# Shaping a minibinder against a halobacterial output domain

How does a small protein grip a surface that is acidic, dotted with threonines and only partly greasy? Every polar group it covers gives up water and needs a new partner, while the hydrophobic patches need side chains of matching shape. That was the problem posed by this halobacterial output domain-containing protein, and the starting point was a 64-residue helical minibinder. All structures and binding outcomes here were predicted, and none were measured.

Target: MTTADRPDEPDTPPGKDGAIRTKYDWTSTTPSTAVIETVAVASDREPVGIEPLYEVIDPDALDALVCSNGDEPAGDGVTVTFEFGGQSVTVHDGGSVEVRPVEPRSEA

Starting binder: SVKKIFEKLGKYDISSEEGRKEVFERLLEETGDEEEAEKFFLVPNAYGAKDADKLERIYEKNFQ

Predicted structure:
């Protein structure tokens, strides 16, 4: 059993870029909780094996940025991108969480 | 209650995997159900374990 939403299978298997995409309703799920759920699914790890989100990003700030889009709904949506749990995570104010493996780069 | 469960977690160091496992074991004891323990665990893993009132509000929004 995984999360409260359709937990017995991932929403989308990895696509052409290997990303996992999950859709949430920010009025009933906090972005910070959604990030942990999605990363656990994407990495096939138990949540206890994943570092706390608050060590990486301020969860209150993440929630506030993503949920504060009430006055700019179309064309100007807010996204937040950061690395967490060995994954690149993108959170959209429309409810999407995208998680993909971190690609090797010249930067550390 | 939900708040009392979260109050018990504030003494654990969840920055380490060992501490997170201890927290999860405690949650299994309190809930008696692995799926419920996982729901409880997500909240302090995101927000920290130090403010049980806050954790209760978040838990209730996400899972109630």
């Amino acid at each position: 059993m995984t999360t409260a939403d359709r937990p017995d299978e991932p929403d989308t298997p990895p696509g052409k870029d290997g990303a996992i995409r999950t859709k949430y309703d920010w009025t009933s799920t906090t972005p910070s909780t959604a990030v942990i759920e999605t990363v656990a699914v994407a990495s096939d790890r138990e949540p206890v094996g994943i570092e706390p989100l608050y060590e990486v990003i301020d969860p209150d700030a993440l929630d506030a940025l993503v949920c504060s889009n009430g006055d700019e709904p179309a064309g100007d949506g807010v996204t937040v991108t950061f690395e967490f749990g060995g994954q690149s995570v993108t959170v959209h104010d429309g409810g999407s969480v995208e998680v993909r493996p971190v690609e090797p780069r010249s930067e550390a | 209650s939900v708040k009392k469960i979260f109050e018990k977690l504030g003494k654990y160091d969840i920055s380490s995997e060992e501490g997170r496992k201890e927290v999860f074991e405690r949650l299994l004891e309190e809930t008696g159900d692995e799926e419920e323990a996982e729901k409880f665990f997500l909240v302090p893993n995101a927000y920290g374990a130090k403010d049980a009132d806050k954790l209760e509000r978040i838990y209730e929004k996400n899972f109630q």

In the starting model, the binder's second and third helices lay against the target's stretch from P47 to Y54, with the third also reaching the target helix that carries S32, T33 and I36. The fourth helix met the target's threonine-rich loop around T30. At each step, a script made a few changes to the parent, the best design so far. Changes always refer to binder residues.

1. Swapping in E35Q/F41Y/N45Q left predicted binding about the same. The binder's Q45, one methylene longer than asparagine, traded packing on target P52 for hydrogen bonds to the backbone of target P47 and I50. The new Y41 also bonded to that P47 backbone, while position 35 stayed off the interface. Extra hydrogen bonds brought no clear gain, and the starting design remained the parent.

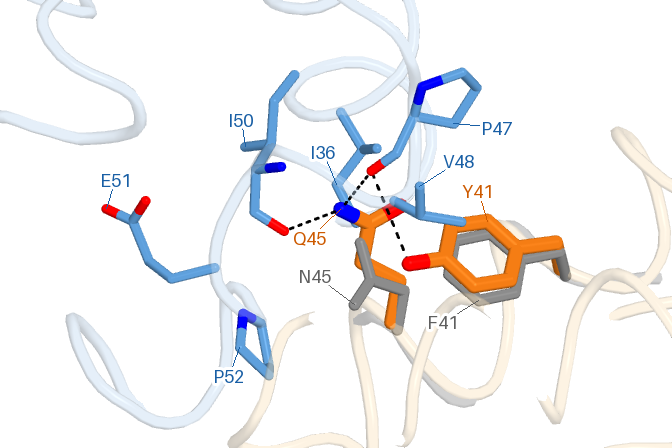
N45Q and F41Y near target I36, P47, V48 and I50, with old side chains in gray, new ones in orange and target residues in blue. The close-ups each come from a single predicted structure, whose polar contacts are dashed; the description keeps to bonds found in a majority of the models.

2. The binder bearing E35R/A46K was predicted to engage the target far less tightly than the parent, and could not be placed with confidence. Position 35 had made no lasting contact, but binder A46 in the third helix had nestled against target S32, I36 and L53. A long, charged lysine probably could not fit where a methyl group had been.

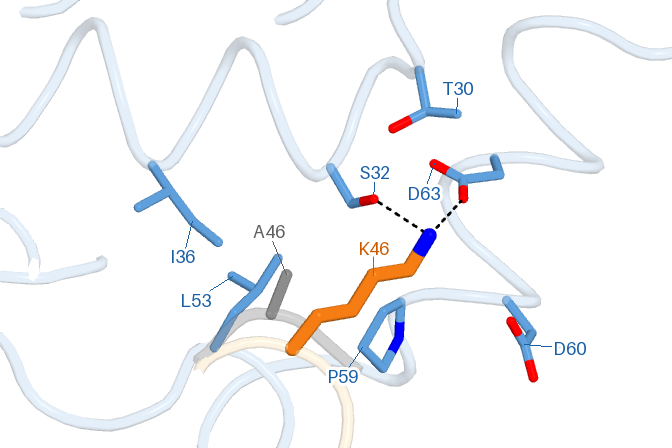
A46K with target S32, I36, L53 and D60.

3. When R20H/E38G/N45Y was modeled, the complex was severely destabilized. Binder Y45 spread across target I36 and I50 through P52, but R20 in the second helix had bonded to the backbone of target V48 and I50, and histidine only grazed V48. Binder F24 lost V48 too. Losing the arginine's reach may have outweighed the new packing, although a helix-loosening glycine at 38 could also have contributed.

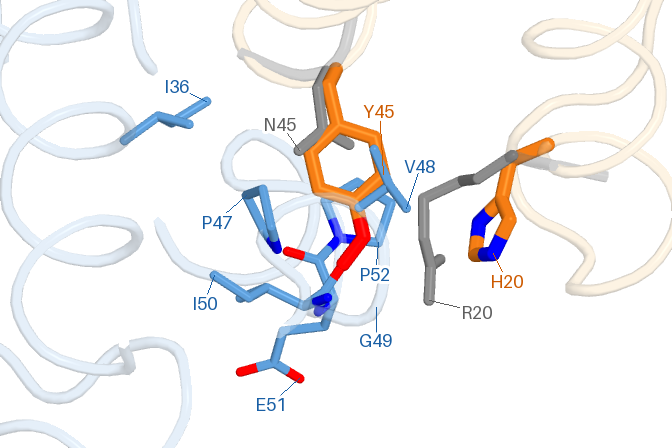
N45Y and R20H with target I36, V48, I50 and P52.

4. Predicted binding after S15F/Y47W was much weaker, with no reliable docking arrangement. Binder Y47 had rested on target S32 and P59 while hydrogen bonding to T30 and D63. Tryptophan is bulkier and lacks the hydroxyl, which could explain the loss, though the phenylalanine at loop position 15 was not tested separately.

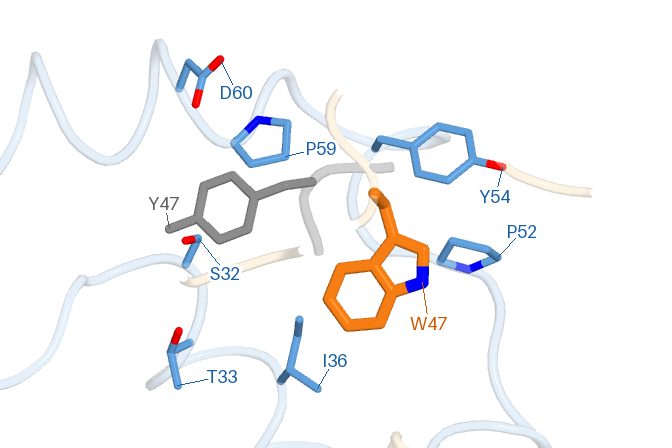
Y47W with target S32, T33, P59 and D60.

5. With E38T/F41A/N45Q, predicted binding persisted essentially unchanged, so the parent stayed. Alanine gave up binder F41's packing on target P47 and V48, but T38 and Q45 now both leaned on that proline, and Q45 again found the target backbone. The ring at 41 seemed dispensable when neighbors covered part of its patch.

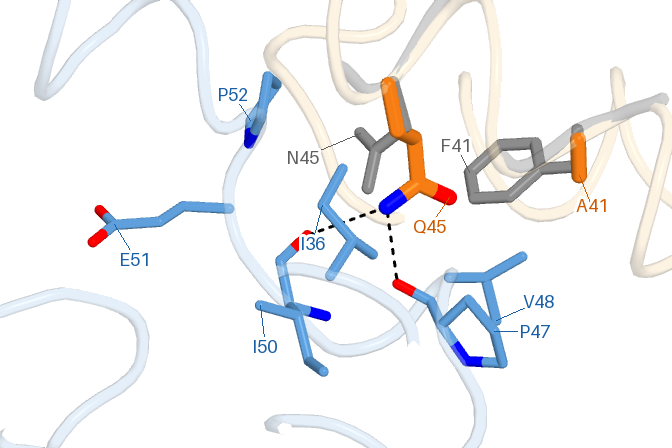
N45Q and F41A with target P47, V48 and I50.

6. In the N45H/Y47P variant, the modeled interaction was greatly weakened and its geometry became uncertain. Proline removed the binder tyrosine's ring and hydroxyl together. It also lacks a backbone NH, so it may have distorted the stretch where binder residues 45 and 46 paired with the main chain of target L53 and Y54. The histidine's share was unclear.

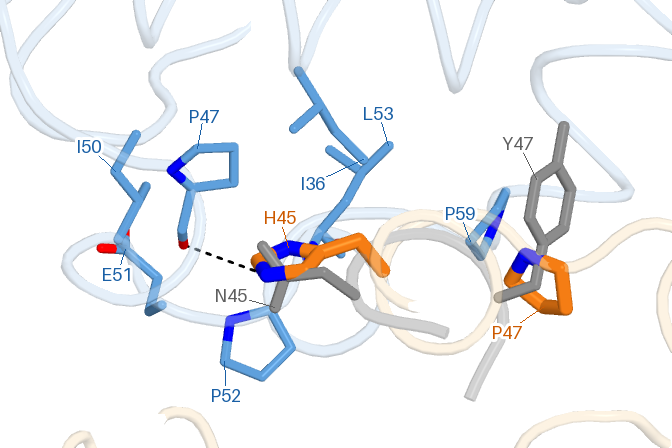
N45H and Y47P with target I36, I50, L53 and P59.

7. Swapping in A46L/Y47R/K54R produced a far weaker predicted binder. Its R54 kept the salt bridge to target D60, but L46 made no stable contact, and R47 lay against target Y54, away from the tyrosine's old partners. Binder L42 also slipped off target T33. A positive charge, however appealing on an acidic surface, apparently could not stand in for the original fit.

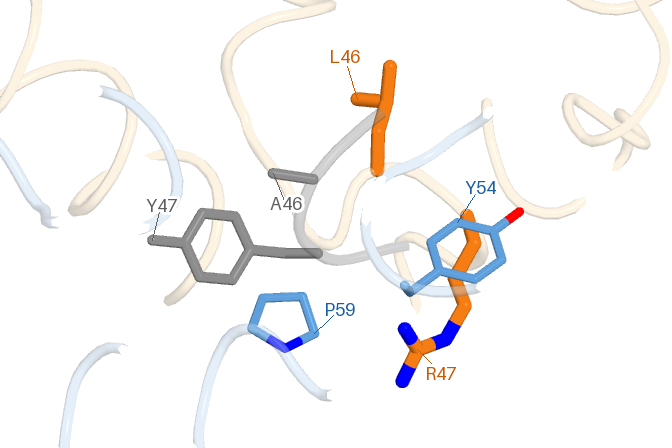
Y47R and A46L with target Y54 and P59, the old binder laid onto the new pose.

8. The binder bearing F24Y/E38K/A46D was predicted to hold the target much less tightly, and no trustworthy complex emerged. Binder F24 had packed on target V48, and E38 had been uninvolved. Aspartate at 46 was the likeliest culprit, since it would bury a negative charge beside the hydrophobic I36 and L53 of an already acidic target.

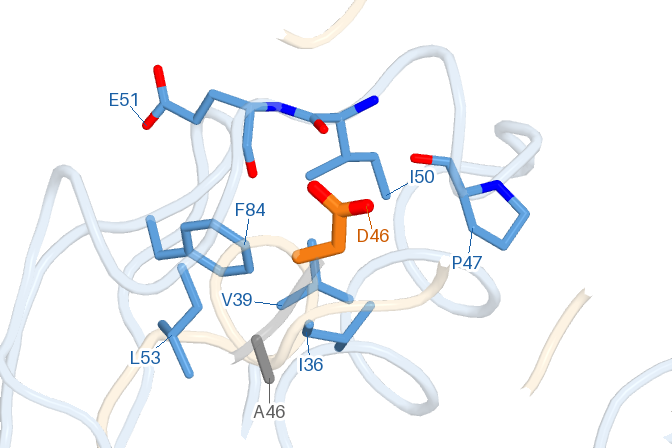
A46D with target I36, I50 and L53, the variant laid onto the earlier design's pose.

9. When E38R/L42I/F63Y was modeled, the complex was stabilized. Binder R38 packed on target P47, which the glutamate had not done, and I42 kept leucine's contacts with target T33, I36 and P47. Near the binder's C-terminus, F63 had only brushed the target, whereas Y63 packed on T33 and hydrogen bonded to E37. Trading an acid for a base and adding a hydroxyl both plausibly suited this acidic surface, though no single change could be credited. This design became the parent.

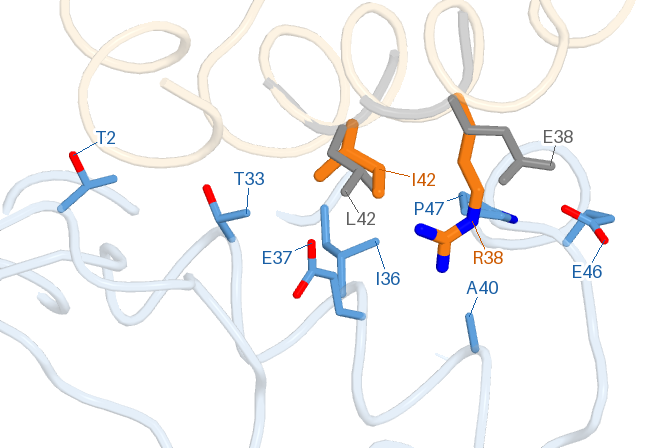
L42I and E38R with target T33, I36, E37 and P47.

10. Predicted binding after S15K/N45Q was about the same. Binder K15 formed a salt bridge with target E55, which serine had only skimmed. Q45 bonded to the backbone of target P47 and I50, while binder A46 lost its main-chain bond to target Y54. Gains and losses may have canceled, and exposed salt bridges are often worth little. Neither change was kept.

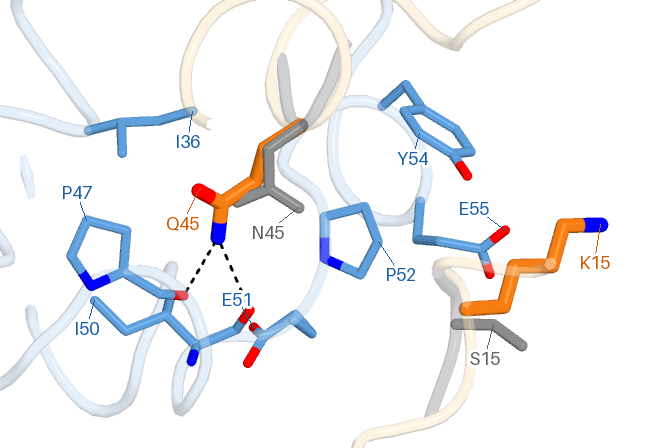
N45Q and S15K with target P47, I50, Y54 and E55.

11. With I14Y/R38V/I58Y, predicted binding held roughly level, leaving the parent in place. Binder Y14 and V38 loosened the packing on target Y54 and P47, respectively. Meanwhile Y58, in the fourth helix, settled on target T30 and hydrogen bonded to D60, perhaps making up the difference.

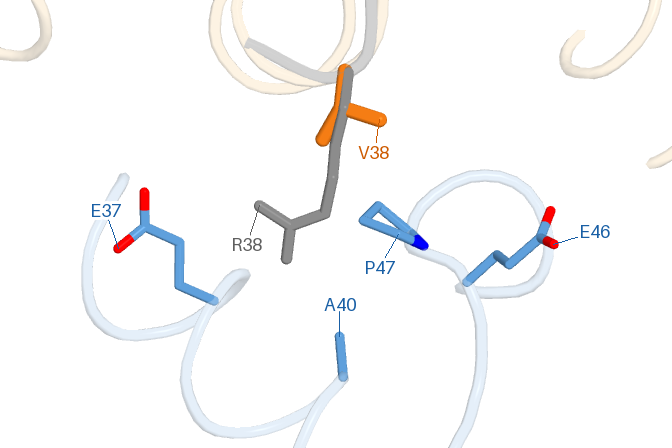
R38V with target E37, A40, E46 and P47.

12. In the A46G/K54P variant, the predicted interaction was sharply weakened, with no dependable binding mode. Glycine removed the methyl group that touched target S32, and proline removed the binder's salt bridge to target D60. Both residues tend to disrupt helices, so the binder's own shape may have suffered as well.

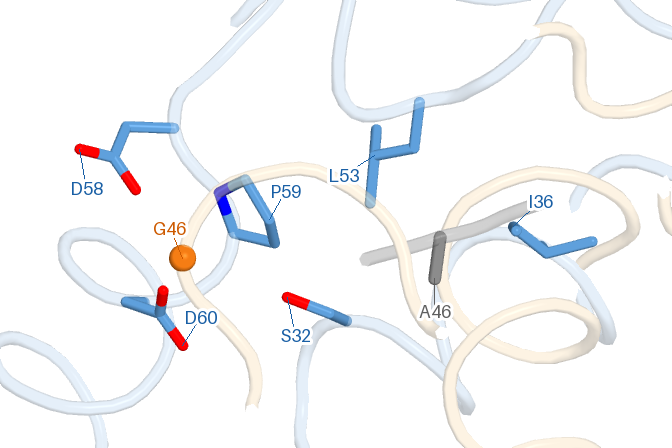
A46G with target S32, I36 and L53, the variant laid onto the earlier design's pose.

13. Swapping in A46F/I58Q made the binder far weaker in the prediction. Its Q58 stayed marginal, while F46 touched target S32, T33, I36, L53 and P59. However, position 46 lost its main-chain bond to target Y54, and binder Y47 lost its bond to T30 and its packing on S32 and D63. The big ring seemed to win its contacts by displacing its neighbor.

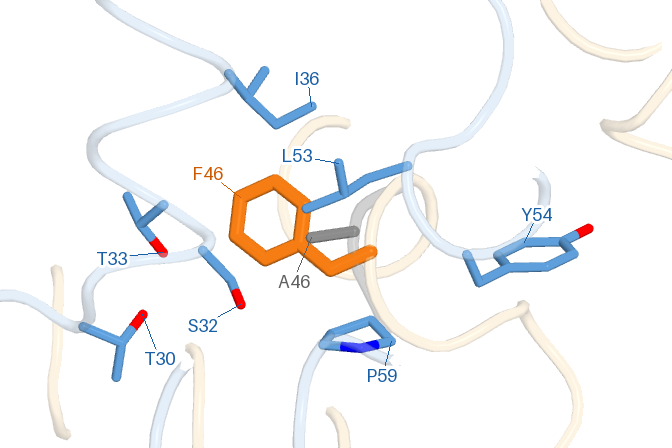
A46F with target S32, T33, I36, L53 and P59.

14. The binder bearing E35L/N45Q was predicted to engage the target more tightly than the parent. Its Q45 packed on target I36 and P47 and bonded to the backbone of P47 and I50, while binder A46 again lost its bond to target Y54. The same pattern had brought no gain in step 10, and L35 had no persistent target contact, so the contacts did not explain the improvement. Leucine may have steadied the helix or helped by removing a negative charge. Both changes went into the new parent.

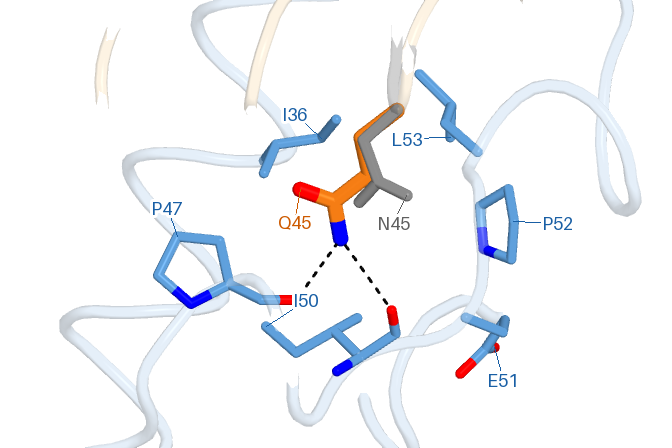
N45Q with target I36, P47, I50 and L53.

15. When F41Y/I58E was modeled, the complex was destabilized. Binder Y41 packed on target P47 and V48 as phenylalanine had, but E58 sat close to target D63. The binder also lost contacts from S15 to target E55 and from K61 to target S28. Since F41Y had been tolerated in step 1, repulsion between the acids was the more likely cause.

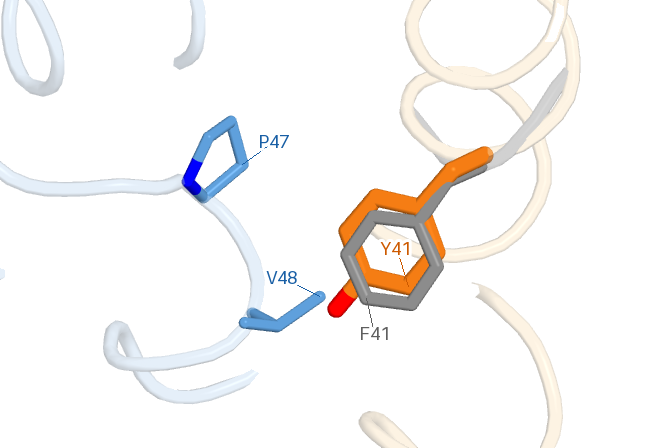
F41Y with target P47 and V48.

16. Predicted binding after S15K/E17L/D53E was effectively unchanged. Binder K15 replaced serine's hydrogen bond to target E55 with packing, L17 picked up target V48, and E53 stayed clear of the target. These adjustments at the rim seemed to matter little, and none was carried forward.

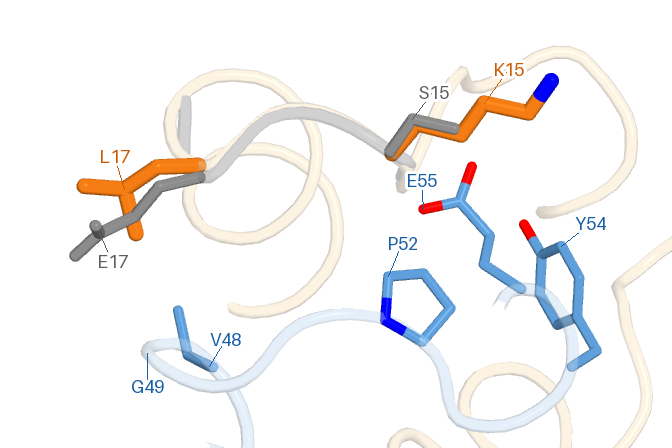
S15K and E17L with target V48, G49 and E55.

17. With I42W/Q45W/Y47F, predicted binding deteriorated badly. Both binder tryptophans found hydrophobic partners, with W42 reaching target A40 and W45 reaching F84. Yet position 45 lost its side-chain bonds to the target backbone, and binder F47 could not bond to target T30 or D63. More greasy contact apparently did not repay the lost polar pairings.

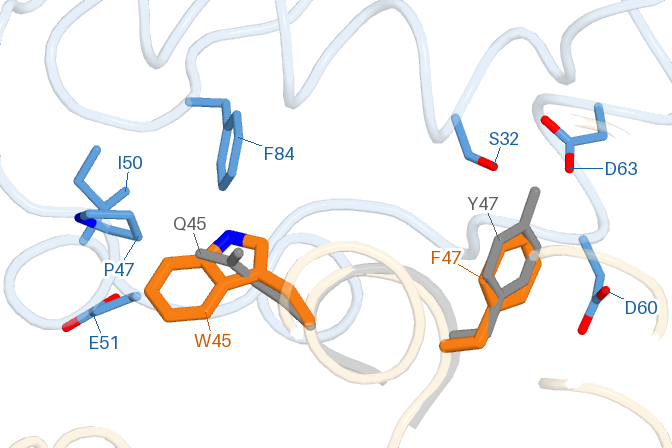
Q45W and Y47F with target P47, I50, D63 and F84.

18. In the I14Y/R20H/Y63L variant, the computed interaction was much weakened. Binder H20 kept a backbone bond to target V48 but lost the one to I50. L63 let go of target T33 and E37, and neighboring binder N62 lost part of its hold on target T30 and T33. I14Y had been tolerated in step 11, which cast suspicion on the other two changes.

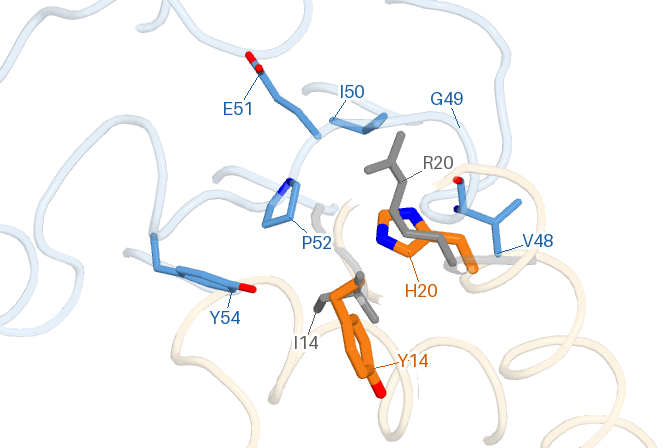
R20H and I14Y with target V48, I50, P52 and Y54.

19. Swapping in E17K/F41Q gave a weaker predicted binder. Its K17 and Q41 only skimmed target V48, the packing from position 41 on target P47 was gone, and binder Q45 came off target I36. Alanine at 41 had been tolerated in step 5, so losing the ring was probably not the whole explanation. A polar amide beside this hydrophobic patch, or the lysine, may have added to the cost.

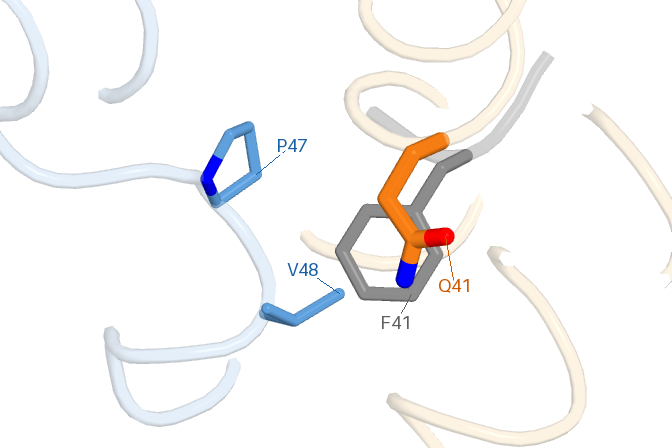
F41Q with target P47 and V48.

The best design overall came from step 14. It carried E35L/E38R/L42I/N45Q/F63Y and was predicted to bind better than the start, with a confidently modeled interface.

Final binder: SVKKIFEKLGKYDISSEEGRKEVFERLLEETGDELEARKFFIVPQAYGAKDADKLERIYEKNYQ

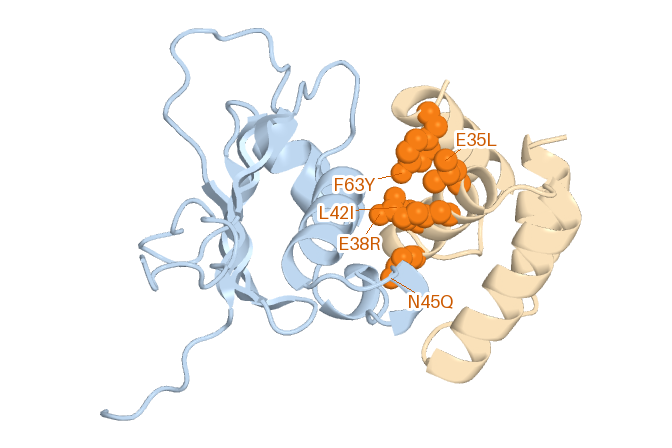
The final complex, with the target in pale blue, the binder in pale orange and side chains that differ from the start as orange spheres.

What did this target want? Because changes came in groups, the lessons are inferences. The predictions favored, above all, alanine at binder position 46 beside tyrosine at 47, whose ring lay on target S32 and P59 and whose hydroxyl could pair with T30 and D63. Every variant that altered either fared far worse. They also favored arginine at binder position 20 and an amide at 45 to meet the target backbone between P47 and L53, with glutamine in the best design.

Around those anchors, the models favored hydrophobic binder residues at 24, 41 and 42 to cover target V48, P47 and I36, with some latitude at 41. The best design answered target E37 with R38 and Y63, paired K54 with target D60, and held the target's threonine-rich loop with K61 and N62. The predictions argued against acids near target D63, glycine or proline in the contact helices, and bulky rings that gained packing at the expense of well-placed hydrogen bonds.